Interviewer: The target is a bacterial HicB family protein, with this sequence: MDVNKYTYKVFWSEEDQEYVATVAEFPSLSWLASDRQKAESGLLHLVAEVIEDLEQNGEKAPVPLG

The starting antibody Fv, numbered sequentially along each chain, is: VH: EVQLVQSGPEVKKPGASIKVSCRASGYTFTDRAITWVRQAPGQGLEWMGWINPESGNTNSAQKFQGRVTMTTDTSTSTAYMEVRSLRSDDTAVYYCARLTKAGYYPSTIAYWGQGTLVTVSS VL: DIVMTQSPLSLPVTLGQPASISCRSSRGFLGFYAISSINWFQQRPGQSPRRLIHNLDDRSSGVPDRFSGSGSRTDFTLKISRVEAEDVGVYYCMQNLELPYTFGQGTKVEIK

Backbone model:
């Protein structure tokens, strides 16, 4: 599964004083980090790990909104 | 700027109760959980529990269940932690701290109050 | 409960020299999410704790780059590449993978 095909957003949170990465296809997932690149990379790693768990349990990953 | 300002130091006798306040500012109070951590003199940090101001839900370490009550007042953006039936070994600095937003990973302690010294002595 | 065990508990260091603090967990942290649940706090004398690092290796704003975190499974490390006088204090690791959150015992860093 190519995790790069999902729809990611990264924004600055004034309340957390960090960048927040979100992904539309996994609305319960996010990742906070000190810079934009770390937020995006952290979320990509989290999504990859979630997809691996879903596949190992025979569950379907969300289809990219594309 | 996020700030957590706690109530002042207190001296209590064994058997009494203490209610420490923690006034939050610089963010939407109901968006983040408040956690409580204590530190006995010369000792390390000990997690006590947390409260979600939006739902009122709490979680306490088993050691404190039955003696500790955590509440919030959303109209004043203030969290409270009460310890009942105080013993001398409850003497500690009590900290409130803010967690990151629920659902954001990882959820961690980001901002700390200044601490409240509670001395329990006879 | 996950037990976090720090070593050493006391760390006298010479100014300008490196320092290394170990934190070992009683349970394996497996995968990216789990190891990202390791945090480090600094408590200078007379002050509240402050967060140095979260997500295993992500420095908080205002933390100098001489601080770095690393580790995997059960073994985690905070390094200070060149100790400065302002680094005196007690350092705590903490896991926030599951409740109750637990801290290591602390490592007191002081200049010798």
């Amino acid at each position: 599964m190519d995790v790069n095909k999902y729809t990611y957003k990264v924004f600055w949170s004034e309340e957390d004083q960090e960048y927040v990465a979100t992904v539309a296809e996994f609305p319960s997932l996010s990742w906070l980090a000190s810079d934009r690149q770390k937020a995006e990379s952290g979320l990509l790693h989290l999504v990859a790990e979630v997809i691996e768990d879903l596949e190992q349990n025979g569950e379907k990953a969300p289809v990219p909104l594309g | 700027e996020v700030q957590l300002v706690q109530s002042g130091p207190e001296v209590k006798k064994p058997g009494a109760s203490i209610k420490v306040s923690c006034r939050a500012s610089g963010y939407t109070f109901t968006d983040r959980a408040i956690t409580w951590v204590r530190q006995a003199p010369g000792q390390g940090l000990e997690w006590m529990g947390w409260i979600n101001p939006e739902s009122g839900n709490t979680n306490s370490a088993q050691k404190f269940q039955g003696r500790v009550t955590m509440t919030t007042d959303t109209s004043t953006s203030t969290a409270y932690m009460e310890v009942r039936s105080l013993r001398s070994d409850d003497t500690a600095v009590y900290y409130c701290a803010r967690l990151t937003k629920a659902g954001y990973y990882p959820s961690t302690i980001a901002y700390w109050g200044q601490g409240t010294l509670v001395t329990v002595s006879s | 409960d996950i037990v976090m065990t720090q070593s050493p508990l006391s760390l006298p260091v010479t100014l300008g020299q490196p320092a290394s603090i170990s934190c070992r967990s009683s349970r394996g942290f497996l995968g990216f999410y789990a190891i990202s649940s390791i945090n480090w706090f600094q408590q200078r004398p007379g002050q509240s704790p402050r967060r140095l690092i979260h997500n295993l290796d992500d420095r908080s704003s205002g933390v100098p780059d001489r601080f770095s975190g690393s580790g995997s499974r059960t073994d985690f490390t905070l390094k200070i590449s060149r100790v400065e006088a302002e680094d005196v204090g007690v350092y705590y690791c903490m896991q926030n993978l599951e409740l109750p959150y637990t801290f290591g015992q602390g490592t007191k860093v002081e200049i010798k």

Designer: Every structure here is a computational prediction, and every outcome is calculated from the modelled interface rather than measured.

Interviewer: With H: and L: marking the heavy and light chains, and target residues unprefixed, what does L:Y33→R do?

Designer: This CDR-L1 tyrosine rests on L46 and hydrogen-bonds to E49 through its backbone. The candidate scores level with the starting design, which remains our template. Arginine keeps both contacts, probably because its long stem can replace the ring and the backbone bond needs no particular side chain.

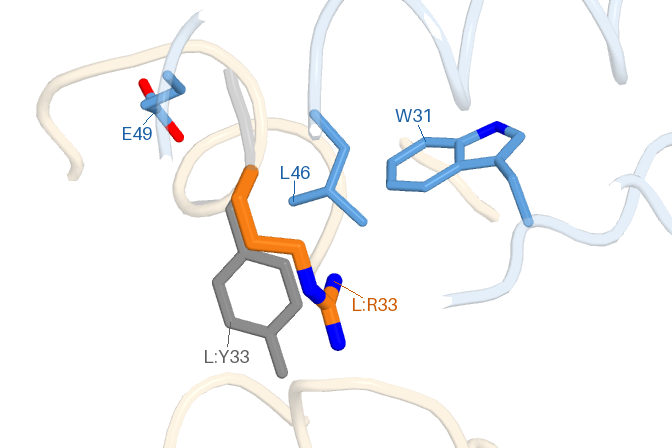
L:Y33→R, with the old side chain in gray, the new one in orange, and target residues W31, L46 and E49 in blue. The close-ups each come from a single predicted structure, whose polar contacts are dashed; the text goes by what most predictions agree on, which may be fewer bonds.

Interviewer: What about H:G103→N + L:I35→A?

Designer: The CDR-H3 glycine only grazes S28, and the CDR-L1 isoleucine has no lasting contact with the target. Predicted binding is essentially unchanged, so the template stays. Neither replacement engages the target steadily.

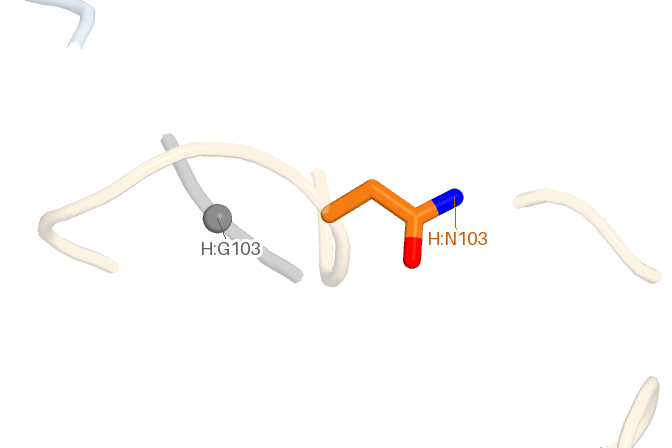
H:G103→N, with no target residue near enough to show.

Interviewer: And L:F32→I?

Designer: This CDR-L1 phenylalanine lies against W31 and the helix residues G42 and H45, with its backbone bonded to E49. The mutation is predicted to weaken binding. No reliable pose emerges, but a shorter, branched side chain may fail to span strand and helix as the flat ring does.

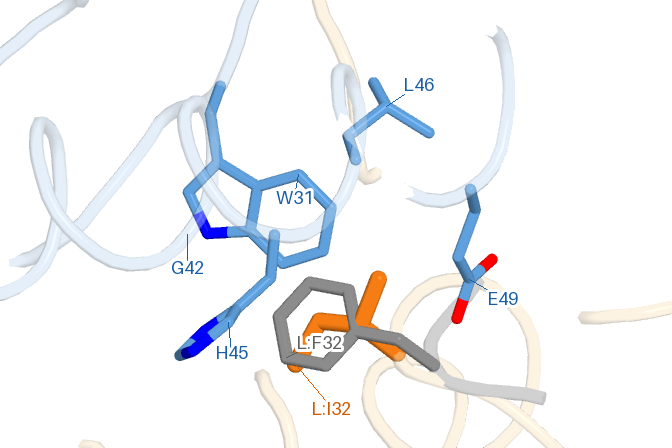
L:F32→I beside target W31, G42, H45, L46 and E49.

Interviewer: How does L:F32→W + L:D58→V fare?

Designer: Along with that phenylalanine, it replaces a CDR-L2 aspartate that touches A33, hydrogen-bonds to the backbone and side chain of S34, and forms a salt bridge with K38, while sitting near the like-charged E18. The candidate underperforms in silico, and its placement is uncertain. Tryptophan may be too bulky, and valine cannot make the aspartate's polar bonds; either could be responsible.

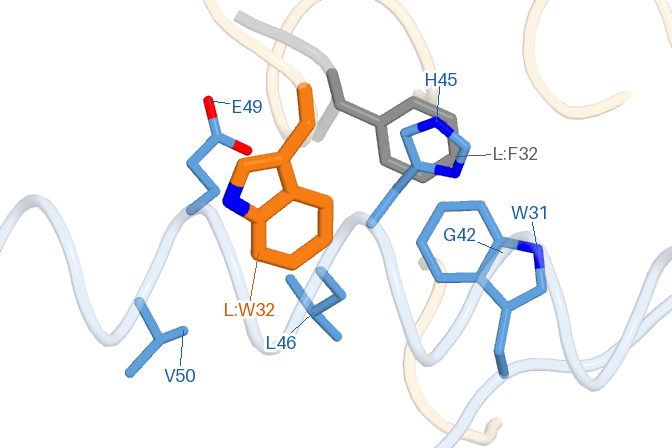
L:F32→W laid onto the earlier design's pose, near target W31, G42, H45 and E49.

Interviewer: What happens with H:T28→N + L:D57→P?

Designer: The CDR-H1 threonine hydrogen-bonds to E15 through both backbone and side chain, while the CDR-L2 aspartate just brushes K38. This pair scores far below the template, with no dependable pose. Asparagine might meet E15 at a poor angle, or proline might distort CDR-L2.

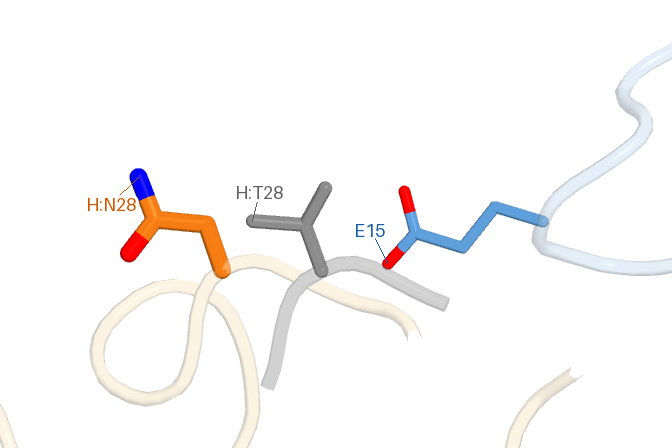
H:T28→N beside target E15.

Interviewer: And L:Y33→R + L:D58→S?

Designer: The tyrosine contacts L46 and E49, and the aspartate bonds to S34 and K38. The combination is predicted to impair binding severely, and its contacts cannot be assigned. Since the arginine alone is neutral, suspicion falls on the serine, which has no charge to pair with K38.

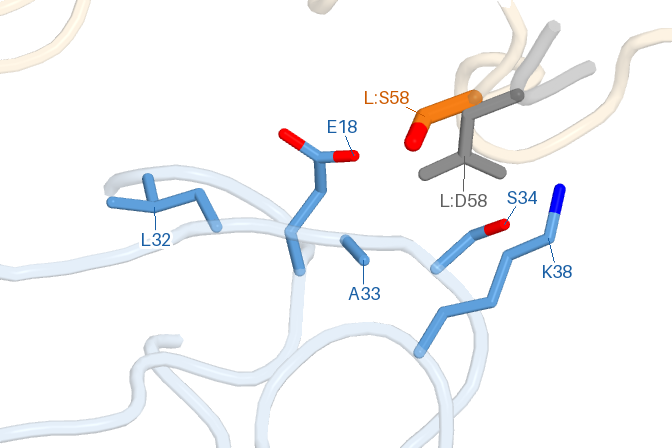
L:D58→S among target E18, L32, A33, S34 and K38.

Interviewer: What does L:N55→M do?

Designer: This CDR-L2 asparagine leans on W31 and hydrogen-bonds to the backbone of target residue L32. Methionine scores below the template. The model settles on no clear pose, but methionine lacks the amide, so losing that bond to the target's strand is a plausible cause.

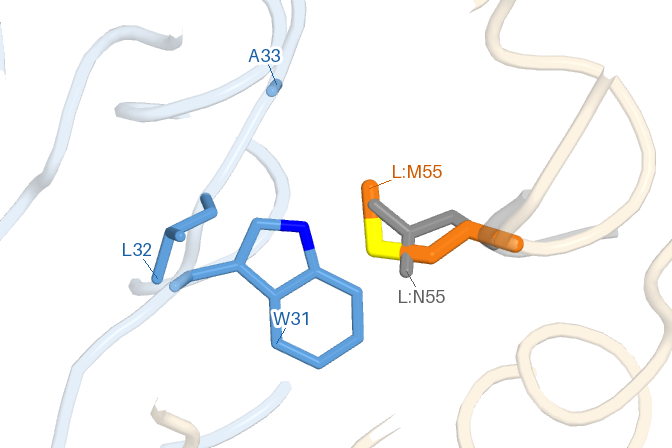
L:N55→M beside target W31, L32 and A33.

Interviewer: How about H:K101→G?

Designer: The lysine, in CDR-H3, makes only glancing contact with D16. The mutation is predicted to strengthen binding, and this candidate becomes the template. The glycine's backbone hydrogen-bonds to D16. Although lysine looks like a natural partner for an aspartate, glycine's flexibility may help more by letting the main chain approach.

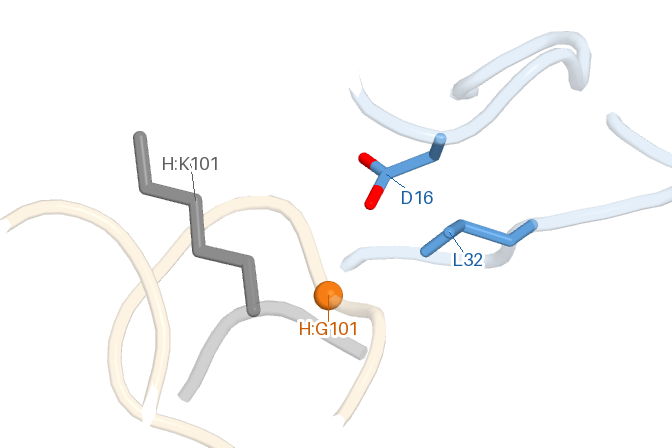
H:K101→G near target D16 and L32.

Interviewer: What comes of L:G31→D + L:S36→A?

Designer: Both are in CDR-L1, where the glycine skims E49 and the serine sits against W31. The pair underperforms the new template in silico. Alanine keeps the W31 contact, and L:H54 gains packing against E18, but the aspartate presses on E49. Repulsion between those acids is the likeliest explanation, though neither mutation is seen alone.

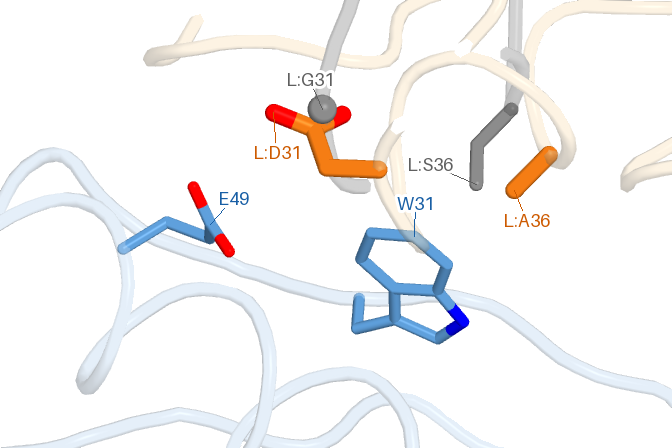
L:G31→D + L:S36→A with target W31 and E49.

Interviewer: And H:L99→D + L:F32→G?

Designer: The CDR-H3 leucine has no stable target contact, whereas the phenylalanine covers W31, G42 and H45. This candidate is predicted to weaken binding greatly, and yields no trustworthy pose. Removing the ring fits the earlier losses at L:F32, but a new charge could also unsettle CDR-H3.

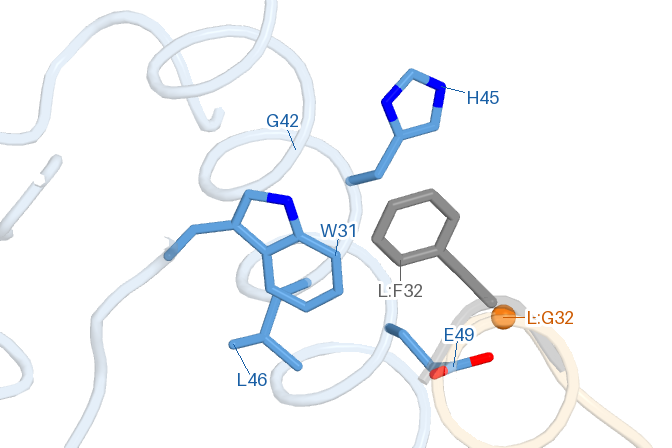
L:F32→G laid onto the earlier design's pose, near target W31, G42, H45 and E49.

Interviewer: What about H:Y111→F + L:D58→E?

Designer: The CDR-H3 tyrosine lightly touches E15, D16 and Q17, and the aspartate holds S34 and K38. Conservative as both mutations look, the candidate scores far below the template, with its pose unresolved. Glutamate keeps the charge but may be too long for the S34 bonds. The missing tyrosine hydroxyl could matter too.

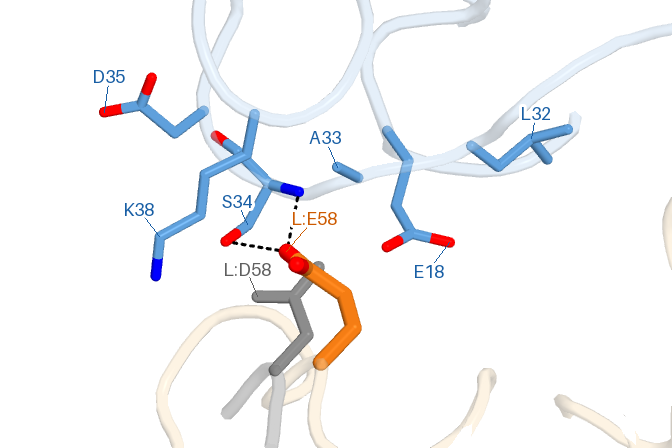
L:D58→E among target residues including E18, A33, S34 and K38.

Interviewer: How does H:Y104→R + H:S107→A fare?

Designer: In the current template, neither CDR-H3 residue touches the target consistently. The candidate outperforms it in silico and takes its place. Arginine lies along T22, S28, L29 and S30, while alanine makes no steady contact. H:Y105 also gains a backbone-to-backbone hydrogen bond with S28, H:T100 meets target L32, and L:H54 packs against E18. The wider contact surface probably helps, although alanine may contribute by shaping the loop.

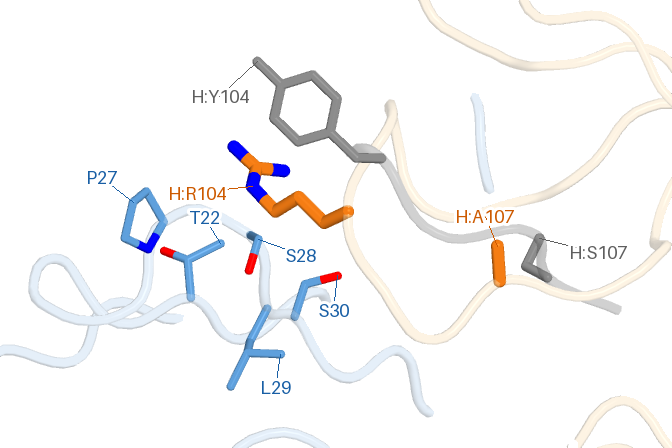
H:Y104→R + H:S107→A with target T22, P27, S28, L29 and S30.

Interviewer: What does L:Y33→R + L:I35→A do here?

Designer: The tyrosine still contacts L46 and E49, and the isoleucine still lacks a steady target partner. The pair is predicted to improve binding, and both mutations join the template. Arginine keeps the old contacts and now reaches W31, while H:Y105 settles against L29. Each mutation appears earlier in a neutral candidate, so the gain may depend on their pairing or on the altered CDR-H3.

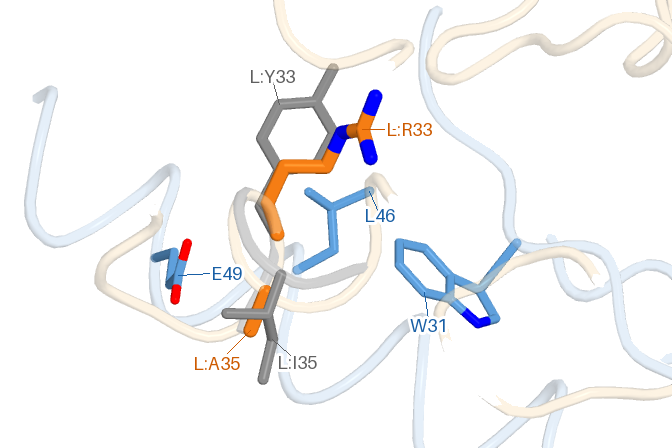
L:Y33→R + L:I35→A with target W31, L46 and E49.

Interviewer: And H:R32→L + H:G101→D?

Designer: The CDR-H1 arginine forms salt bridges with E15 and D16, and the glycine now only brushes target D16, S30 and L32. This candidate underperforms by a wide margin in silico. Aspartate gains a hydrogen bond to S30, but leucine loses hold of the target. Removing a positive charge and adding a negative one near an acidic loop probably outweighs the new bond.

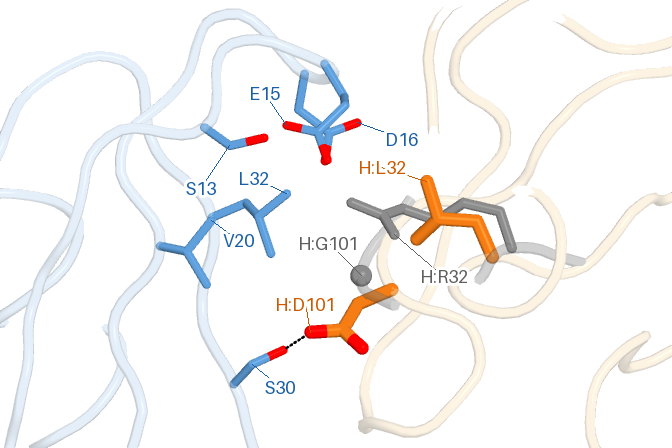
H:R32→L + H:G101→D among target residues including E15, D16, S30 and L32.

Interviewer: What about H:T108→S?

Designer: This CDR-H3 threonine has no persistent target contact. The candidate scores about the same as the template, which is kept. Serine finds no steady partner either. The packing of H:T100 on target L32 and of L:H54 on E18 drops away, suggesting that those contacts count for little.

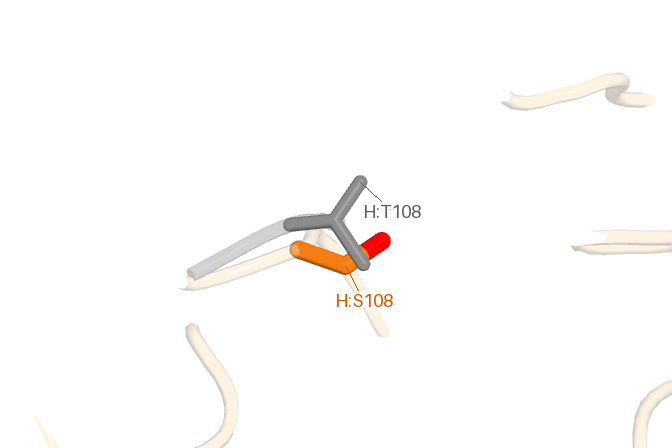
H:T108→S, with no target residue within drawing range.

Interviewer: Which design comes out best overall?

Designer: The one carrying H:K101→G + H:Y104→R + H:S107→A + L:Y33→R + L:I35→A. It scores far above the starting design, and its interface is predicted with confidence. Its sequence is: VH: EVQLVQSGPEVKKPGASIKVSCRASGYTFTDRAITWVRQAPGQGLEWMGWINPESGNTNSAQKFQGRVTMTTDTSTSTAYMEVRSLRSDDTAVYYCARLTGAGRYPATIAYWGQGTLVTVSS VL: DIVMTQSPLSLPVTLGQPASISCRSSRGFLGFRAASSINWFQQRPGQSPRRLIHNLDDRSSGVPDRFSGSGSRTDFTLKISRVEAEDVGVYYCMQNLELPYTFGQGTKVEIK

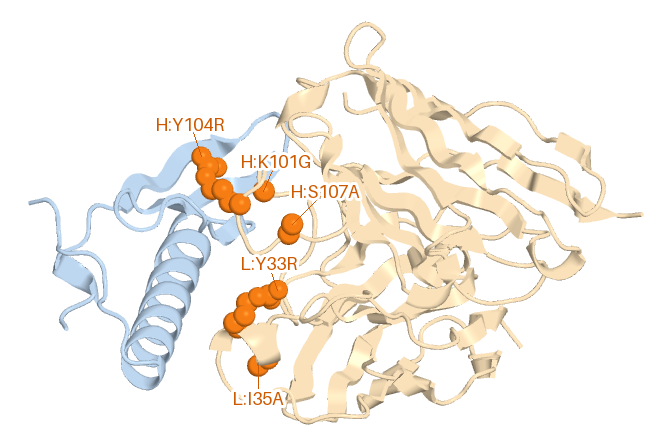
The whole final complex, with the target in pale blue, the binder in pale orange and the side chains that differ from the start as orange spheres.

Interviewer: So what does this target want from a binder?

Designer: The predictions favor positive charge facing its acidic residues: H:R32 and H:R98 at the E15 and D16 loop, supported by hydrogen bonding from H:T28, and L:R51 at E18. Nearby, they prefer glycine to lysine at H:101.

Around W31 and the neighboring helix, they favor phenylalanine at L:32 and, in the final setting, arginine at L:33 together with alanine at L:35. Short polar side chains suit the adjoining surface, with L:N55 bonding to the backbone of target L32, and L:D58 to S34 and K38. Along S28 to S30, they favor a long arginine at H:104, introduced with alanine at H:107, and backbone pairing from H:Y105.

They argue against adding acids near E49 or D16, giving up the H:R32 salt bridges, or trading the L:N55 amide for methionine. Every candidate that replaces L:F32 or L:D58 also scores below its template, even with similar chemistry. Most carry a second mutation, so the blame is uncertain, but the predictions favor keeping both residues.